Interviewer: The target is the RNA polymerase-binding protein DksA from Oceanidesulfovibrio: MEIDTIRQKLDERFRFVREEEDRLRALRAELQEKLMEPAERGQQEQELSQINSEIENLENESVKLREALARADAGSYGMCSSCGRNIESTRLDAIPWTELCIDCAQAQETGA

The starting binder is a nanobody, numbered sequentially along its chain: EVQLVESGGGLVQAGGSLRLSCVASGISISNNILAWYRQPPGNERDWVATIQFSLTYYADSVKGRFTVSRDNAKNTLYLQMNSLEPEDTATYYCWDDSKDIWGQGTLVTVSS

Predicted structure:
């Protein structure tokens, strides 16, 4: 895949993630503005906690995408940051922001 | 044993629809990165779609026509394919990132 095409795909995914973050922040704001009976406040807090967790996950993904764009600019995209080998093309197709090959990613999960 | 089993393939006329399923056993797919790939006859395996959390991503060739989704209660990944074209003829595979494991594939044939 050409470097300009990689940048274009990463930019597109980054914009998509940012749009979903904005949508969830708007939903959070709407939920926070509701006047709730005391009995309903516990459920409201659960819903807010779930939305906050999703926002955190998306924020982490947007950081990963920004870092992947930086690697593309620096010419190091597609290299495993742990072992230096090329990341499997099938892994990059599915997870273009990954910085670890499958072996290093699995080692990090099991050995942590 | 961890296993992915695809189903739902078959023969369909151009313009038709199919829904593929991928049932996972031995792992929970709730928070995994999951993907669909396809292998056209005589060609390499191509990426089709990825799902992670609430985010979905698609290859350009299938955007607007295919929808990936997940049912965590059934531990099943789906691919809804609409407006099928002869170029969509392929064996479709599901893939789980956490174990780097593939299903056996399900054949989709789109006739003109």
């Amino acid at each position: 895949m050409e470097i300009d095409t990689i940048r274009q795909k990463l930019d597109e995914r980054f914009r998509f993630v940012r749009e979903e973050e904005d949508r969830l922040r708007a939903l959070r704001a709407e939920l926070q503005e509701k006047l709730m009976e005391p009995a309903e406040r516990g459920q409201q807090e659960q819903e807010l906690s779930q939305i906050n967790s999703e926002i955190e996950n998306l924020e982490n993904e947007s950081v990963k995408l920004r870092e992947a764009l930086a690697r593309a600019d620096a010419g190091s995209y597609g290299m495993c940051s742990s072992c230096g080998r090329n990341i499997e093309s099938t892994r990059l197709d599915a997870i273009p922001w990954t910085e670890l090959c499958i072996d290093c990613a699995q080692a990090q999960e099991t050995g942590a | 044993e961890v296993q992915l089993v695809e189903s739902g393939g078959g023969l369909v006329q151009a313009g038709g629809s199919l829904r593929l399923s991928c049932v996972a056993s031995g792992i929970s797919i709730s928070n995994n990165i999951l993907a669909w790939y396809r292998q056209p006859p005589g060609n390499e395996r191509d990426w089709v779609a990825t799902i992670q959390f609430s985010l979905t991503y698609y290859a350009d060739s299938v955007k607007g026509r295919f929808t990936v989704s997940r049912d965590n209660a059934k531990n099943t990944l789906y691919l809804q394919m609409n407006s099928l074209e002869p170029e969509d003829t392929a064996t479709y595979y599901c893939w789980d990132d956490s174990k780097d494991i593939w299903g056996q594939g399900t054949l989709v044939t789109v006739s003109s």

Designer: The structures and binding changes all come from a computational model that assesses predicted interfaces, so none is measured.

Interviewer: What happens with T50Y and F53N, both in the binder's CDR2 loop?

Designer: The pair is predicted to weaken binding greatly. In the starting design, T50 hydrogen-bonds to the backbone of target A94, and F53 rests against target N57. The variant cannot be placed reliably, so its contacts are unknown. Tyrosine may be too large to sit where threonine meets that backbone, though losing the ring at 53 could also matter.

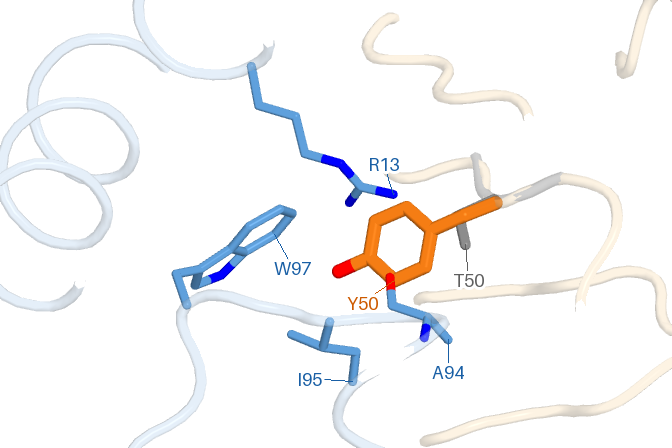
T50Y is overlaid near target R13, A94, I95 and W97, with the old side chain gray, the new one orange and target residues blue. Only one of the repeated predictions is pictured each time, with dashes for its possible hydrogen bonds; the text counts only contacts that most of the models share.

Interviewer: What about L55A in CDR2 with S98N in CDR3?

Designer: That variant is computed to be unfavorable. Binder L55 normally lies against target F16, E20 and L58, while the backbone of S98 hydrogen-bonds to target Q106. No dependable pose emerges. Alanine probably covers less of that largely nonpolar patch, but its effect cannot be separated from that of S98N.

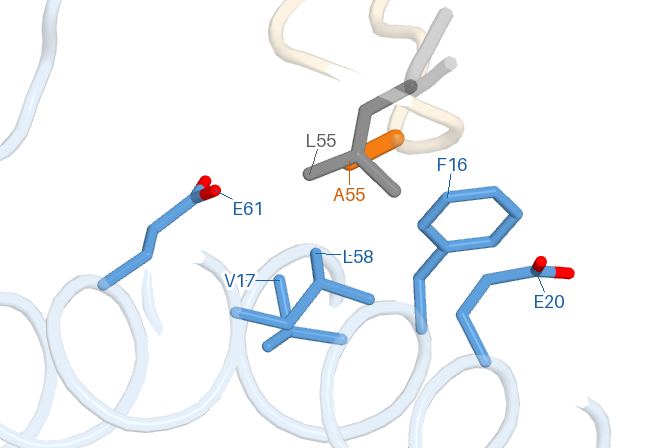
L55A is shown with target F16, V17, E20, L58 and E61.

Interviewer: And the CDR2 neighbors, T56L and Y57V?

Designer: Together they are predicted to impair binding. T56 only grazes target F16, whereas Y57 sits against target R13, F16 and W97. The new arrangement is uncertain, but a short, branched valine would plausibly struggle to span the surface that the tyrosine covers.

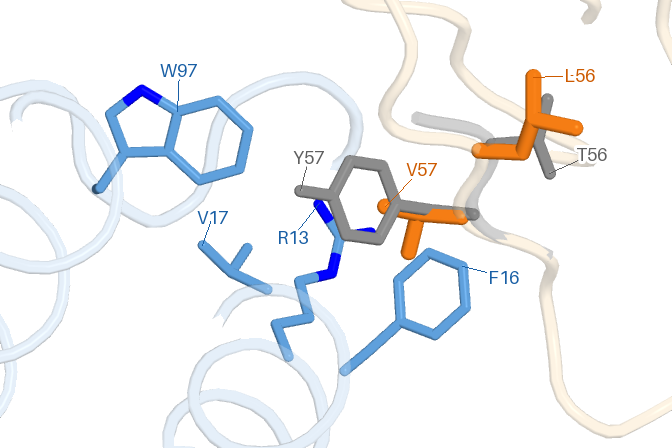
Y57V and T56L are overlaid near target R13, F16, V17 and W97.

Interviewer: How does D100L in CDR3 fare alone?

Designer: It is predicted to strengthen binding and becomes the running best. The aspartate lay against target I102. Leucine instead meets A105, Q106 and E109 farther along that helix, and its backbone hydrogen-bonds to Q106. An uncharged, greasy side chain may suit the alanine and the carbon stretches of its polar neighbors. Elsewhere, binder S54 gains a hydrogen bond to target E20 and L55 reaches target V17, so the benefit may not be entirely local.

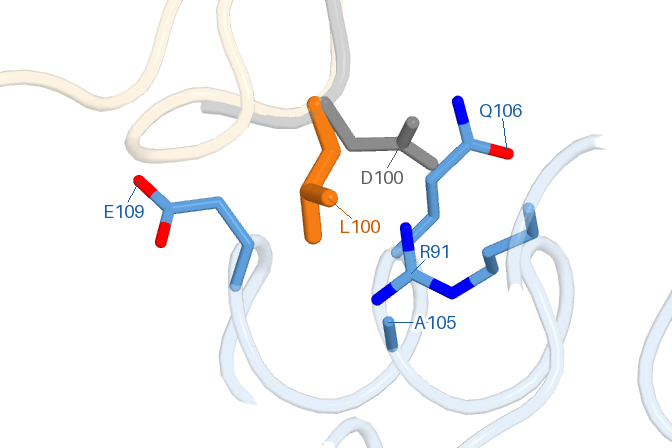
D100L is overlaid near target R91, A105, Q106 and E109.

Interviewer: With L100 carried forward, what do S54Y and L55F do in CDR2?

Designer: They are computed to be strongly unfavorable. Y54 still touches target E20 but lacks serine's hydrogen bond. F55 keeps target F16 while trading V17 and E20 for R13. Binder Y57 also comes away from target R13 and F16. The added rings seem to rearrange the loop's fit, and new hydrogen bonds, including one from binder Q52 to target R13, apparently do not compensate.

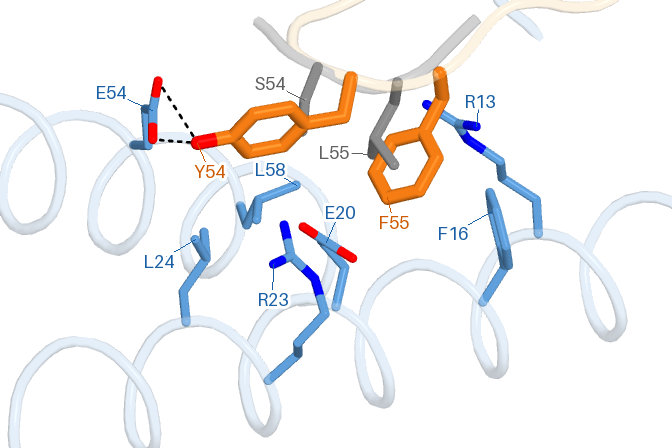
L55F and S54Y appear with target residues including R13, F16, E20 and L58.

Interviewer: Suppose L55F is paired with I33H in CDR1.

Designer: This is predicted to impair binding severely. In the running best, I33 contacts target I95 and W97, and L55 contacts target F16, V17 and E20. The variant has no trustworthy placement. Histidine may be too polar for its neighbors, and the recurrence of L55F casts suspicion on that ring, but neither substitution is isolated.

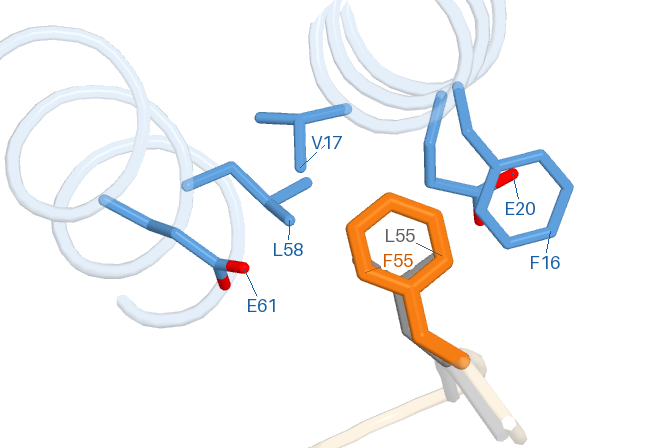
L55F is shown beside target F16, V17, E20, L58 and E61.

Interviewer: What does L100N do?

Designer: It is predicted to weaken binding. Asparagine only skims target I102 and Q106, losing leucine's close fit along the helix and the backbone hydrogen bond. Since asparagine is neutral, this suggests that leucine's advantage over aspartate involves its nonpolar surface, beyond simply removing a charge.

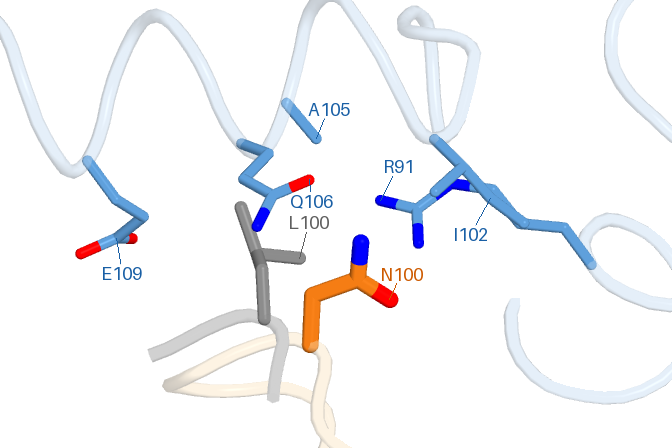
L100N appears with target R91, I102, A105, Q106 and E109.

Interviewer: And D97E in CDR3?

Designer: Predicted binding is essentially unchanged, so the running best keeps D97. Either acid forms a salt bridge with target R91 and leans on target I95, so the extra carbon seems tolerated. Elsewhere, binder W95 gains contact with target I102, while binder T50 loses its hydrogen bond.

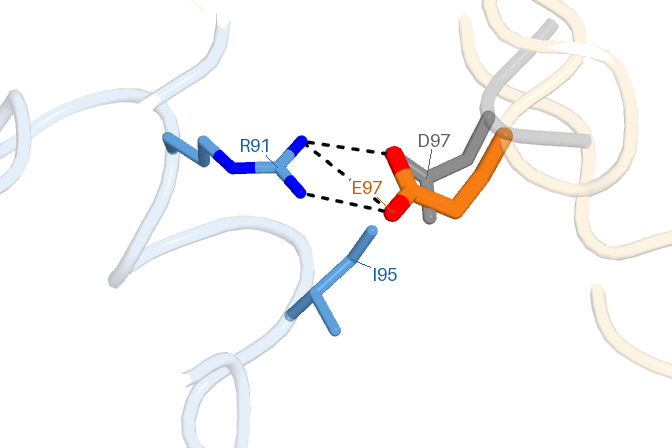
D97E is shown with target R91 and I95.

Interviewer: What comes of I33F in CDR1 with F53K in CDR2?

Designer: The combination is computed to be highly unfavorable. It alters the isoleucine beside target I95 and W97 and the ring beside target E54 and N57. Lysine might look like a partner for E54, but there is no reliable pose to support that pairing. Crowding at 33 or losing the aromatic surface at 53 could each be responsible.

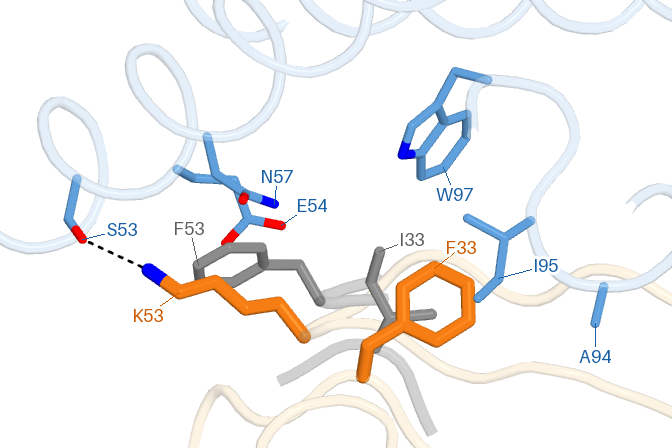
I33F and F53K appear with target S53, E54, N57, A94, I95 and W97.

Interviewer: How about D97Y together with L100D?

Designer: This variant is predicted to improve binding, and both substitutions enter the running best. Y97 gives up the salt bridge but lies against target R91 and I95, hydrogen-bonds to target R91 and T98, and adds a backbone hydrogen bond to R91. D100 returns to target I102. The pose shifts, bringing binder L55 to target E61 and binder W95 to target R91 and A94, while binder I33 leaves target W97 and S54 loses its bond to target E20.

Because L100D restores the starting residue, the gain points to D97Y. Tyrosine may suit arginine by offering both a flat face and a polar tip.

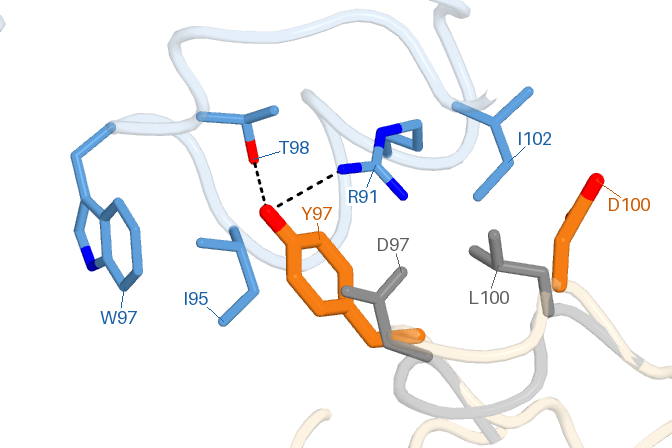
D97Y and L100D are overlaid near target R91, I95, W97, T98 and I102.

Interviewer: On that background, what do I33L and S98W do?

Designer: They are predicted to weaken binding. L33 touches target I95 just as isoleucine does. S98 sits at the fringe of target I102, Q106 and E109, and tryptophan merely brushes E109, so its bulk adds little interface. The contacts do not clearly explain the loss.

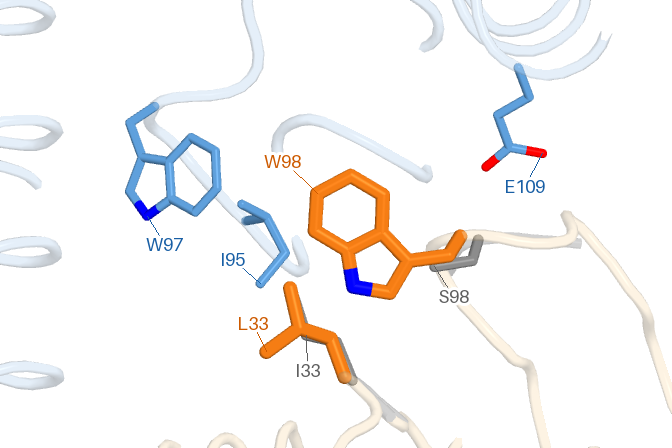
S98W and I33L are shown with target I95, W97 and E109.

Interviewer: What if Q52T in CDR2 accompanies Y97D?

Designer: That is computed to be very unfavorable. T52 retains glutamine's hydrogen bond to target E61 and adds contact with target W97. D97 recovers its salt bridge to target R91 but loses tyrosine's hydrogen-bond network, and binder W95 comes away from R91 too. The reversal at 97 is the likelier cause, although Q52T may contribute.

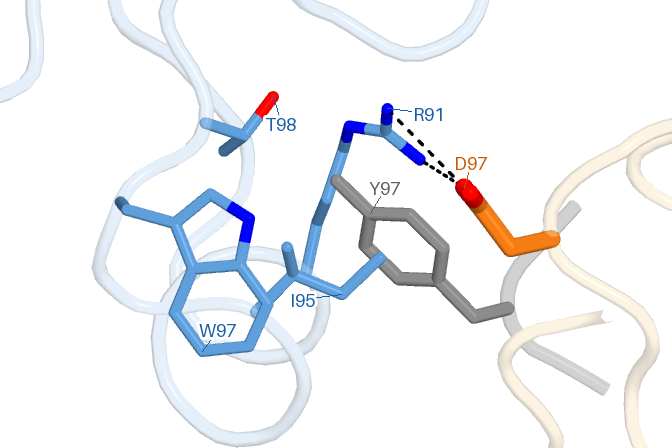
Y97D appears beside target R91, I95, W97 and T98.

Interviewer: And Y57A in CDR2 with K99H in CDR3?

Designer: Binding is predicted to weaken sharply. In the running best, Y57 rests on target R13 and F16 and hydrogen-bonds to target E61, while K99 hardly reaches target Q106. The variant's pose is unresolved. Removing the well-engaged tyrosine probably costs more than changing the peripheral lysine.

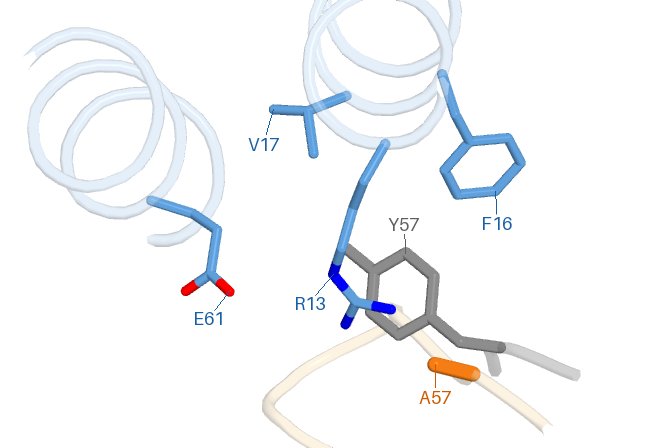
Y57A is shown with target R13, F16, V17 and E61.

Interviewer: How do Y57S and Y97F fare together?

Designer: They are predicted to impair binding greatly. S57 scarcely reaches target R13 and A94, and target E61 loses its contacts with binder positions 52, 55 and 57. F97 still lies against target R91 and I95 and keeps the backbone hydrogen bond, but the side-chain bonds to R91 and T98 disappear. One site loses a ring and the other a hydroxyl, and either could matter.

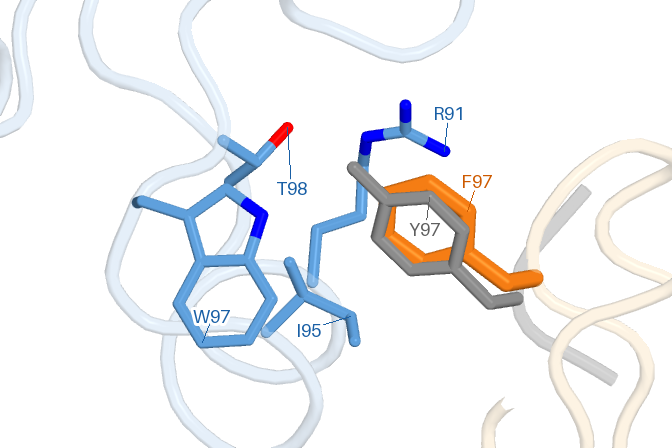
Y97F appears with target R91, I95, W97 and T98.

Interviewer: What about L55Y with S98A?

Designer: The pair is computed to be unfavorable. Y55 keeps target F16 and L58 but exchanges V17 and E61 for E20. A98 stays at the edge of the interface, like serine. Leucine may fit between these target helices better than a ring does, which agrees with the L55F variants, though each carries another substitution.

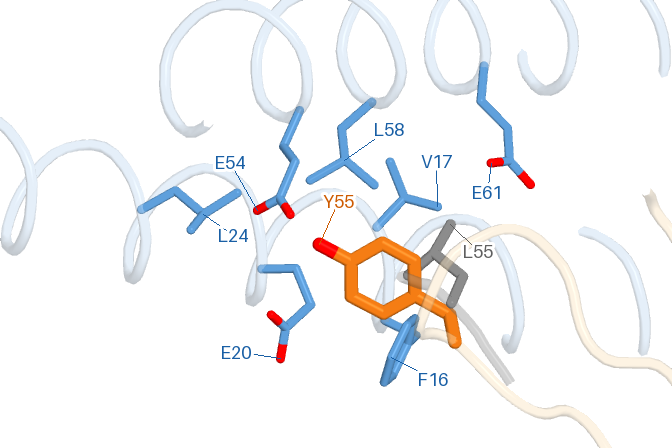
L55Y is shown among target residues including F16, V17, E20, L58 and E61.

Interviewer: What does Y57F do by itself?

Designer: It is predicted to weaken binding greatly. Phenylalanine preserves the contacts with target R13 and F16 and even adds target W97, but it cannot hydrogen-bond to target E61. Only the hydroxyl is removed, so its bond to that carboxylate appears important in this pose, and extra ring contact does not seem to replace it.

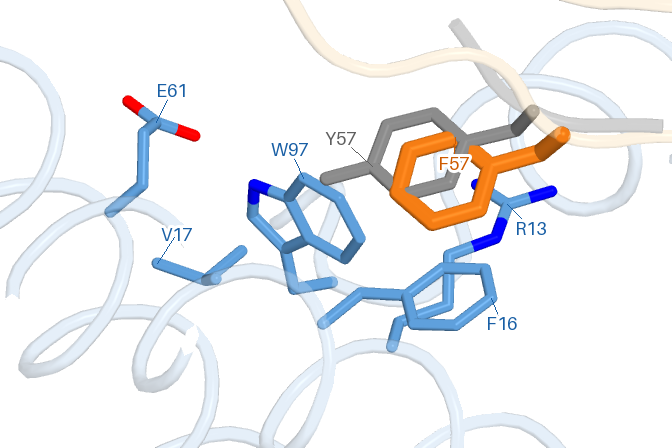
Y57F appears with target R13, F16, V17, E61 and W97.

Interviewer: And A35V in CDR1?

Designer: That substitution is computed to be strongly unfavorable. Alanine just reaches target A94, and valine presses against it. Meanwhile, binder W95 loses A94 and binder L55 loses target E61. The larger side chain may act as a wedge, making its own contact while holding other parts of the interface apart.

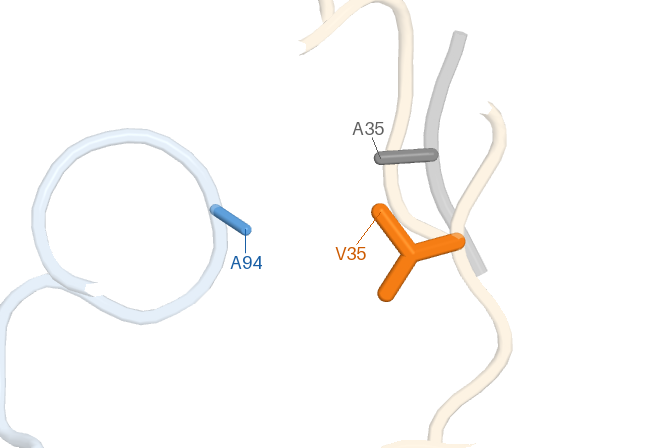
A35V is shown beside target A94.

Interviewer: Which design comes out best overall?

Designer: It is the starting nanobody with only D97Y, since position 100 has returned to aspartate. That substitution is predicted to strengthen binding greatly over the start, with moderate confidence in the modelled interface.

Its sequence is: EVQLVESGGGLVQAGGSLRLSCVASGISISNNILAWYRQPPGNERDWVATIQFSLTYYADSVKGRFTVSRDNAKNTLYLQMNSLEPEDTATYYCWDYSKDIWGQGTLVTVSS

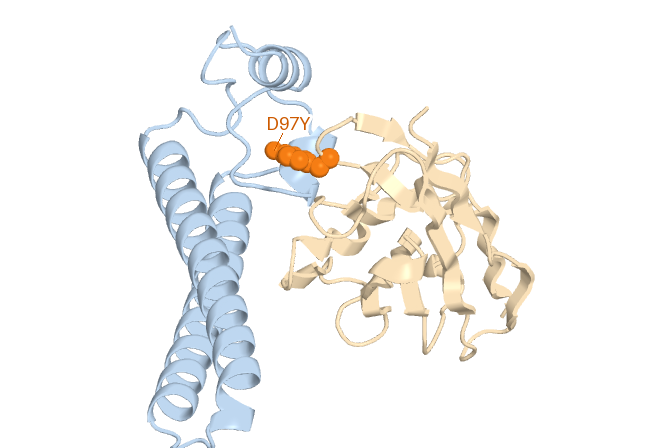
The whole final complex shows the target in pale blue and the binder in pale orange, with the D97Y side chain as orange spheres.

Interviewer: What does this target want from a binder?

Designer: The predictions favor tyrosines that combine ring contact with hydrogen bonding. Binder Y97 engages target R91, I95 and T98, and is preferred to an aspartate that makes a salt bridge. Binder Y57 covers target R13 and F16 while bonding to E61. Leucine at 55 appears to suit target F16, V17 and L58, and isoleucine at 33 to suit target I95, though both inferences rest on paired substitutions.

Around them, binder Y37 and T50 hydrogen-bond to the target backbone at T90 and A94, binder W47 and W95 lie against target A94, and binder K63 pairs with target E12. Leucine at binder position 100 is favored alongside D97 but remains untested with Y97.

The predictions argue against enlarging binder A35 to valine, removing the ring or hydroxyl at 57, and, less certainly, shrinking L55 or making it aromatic.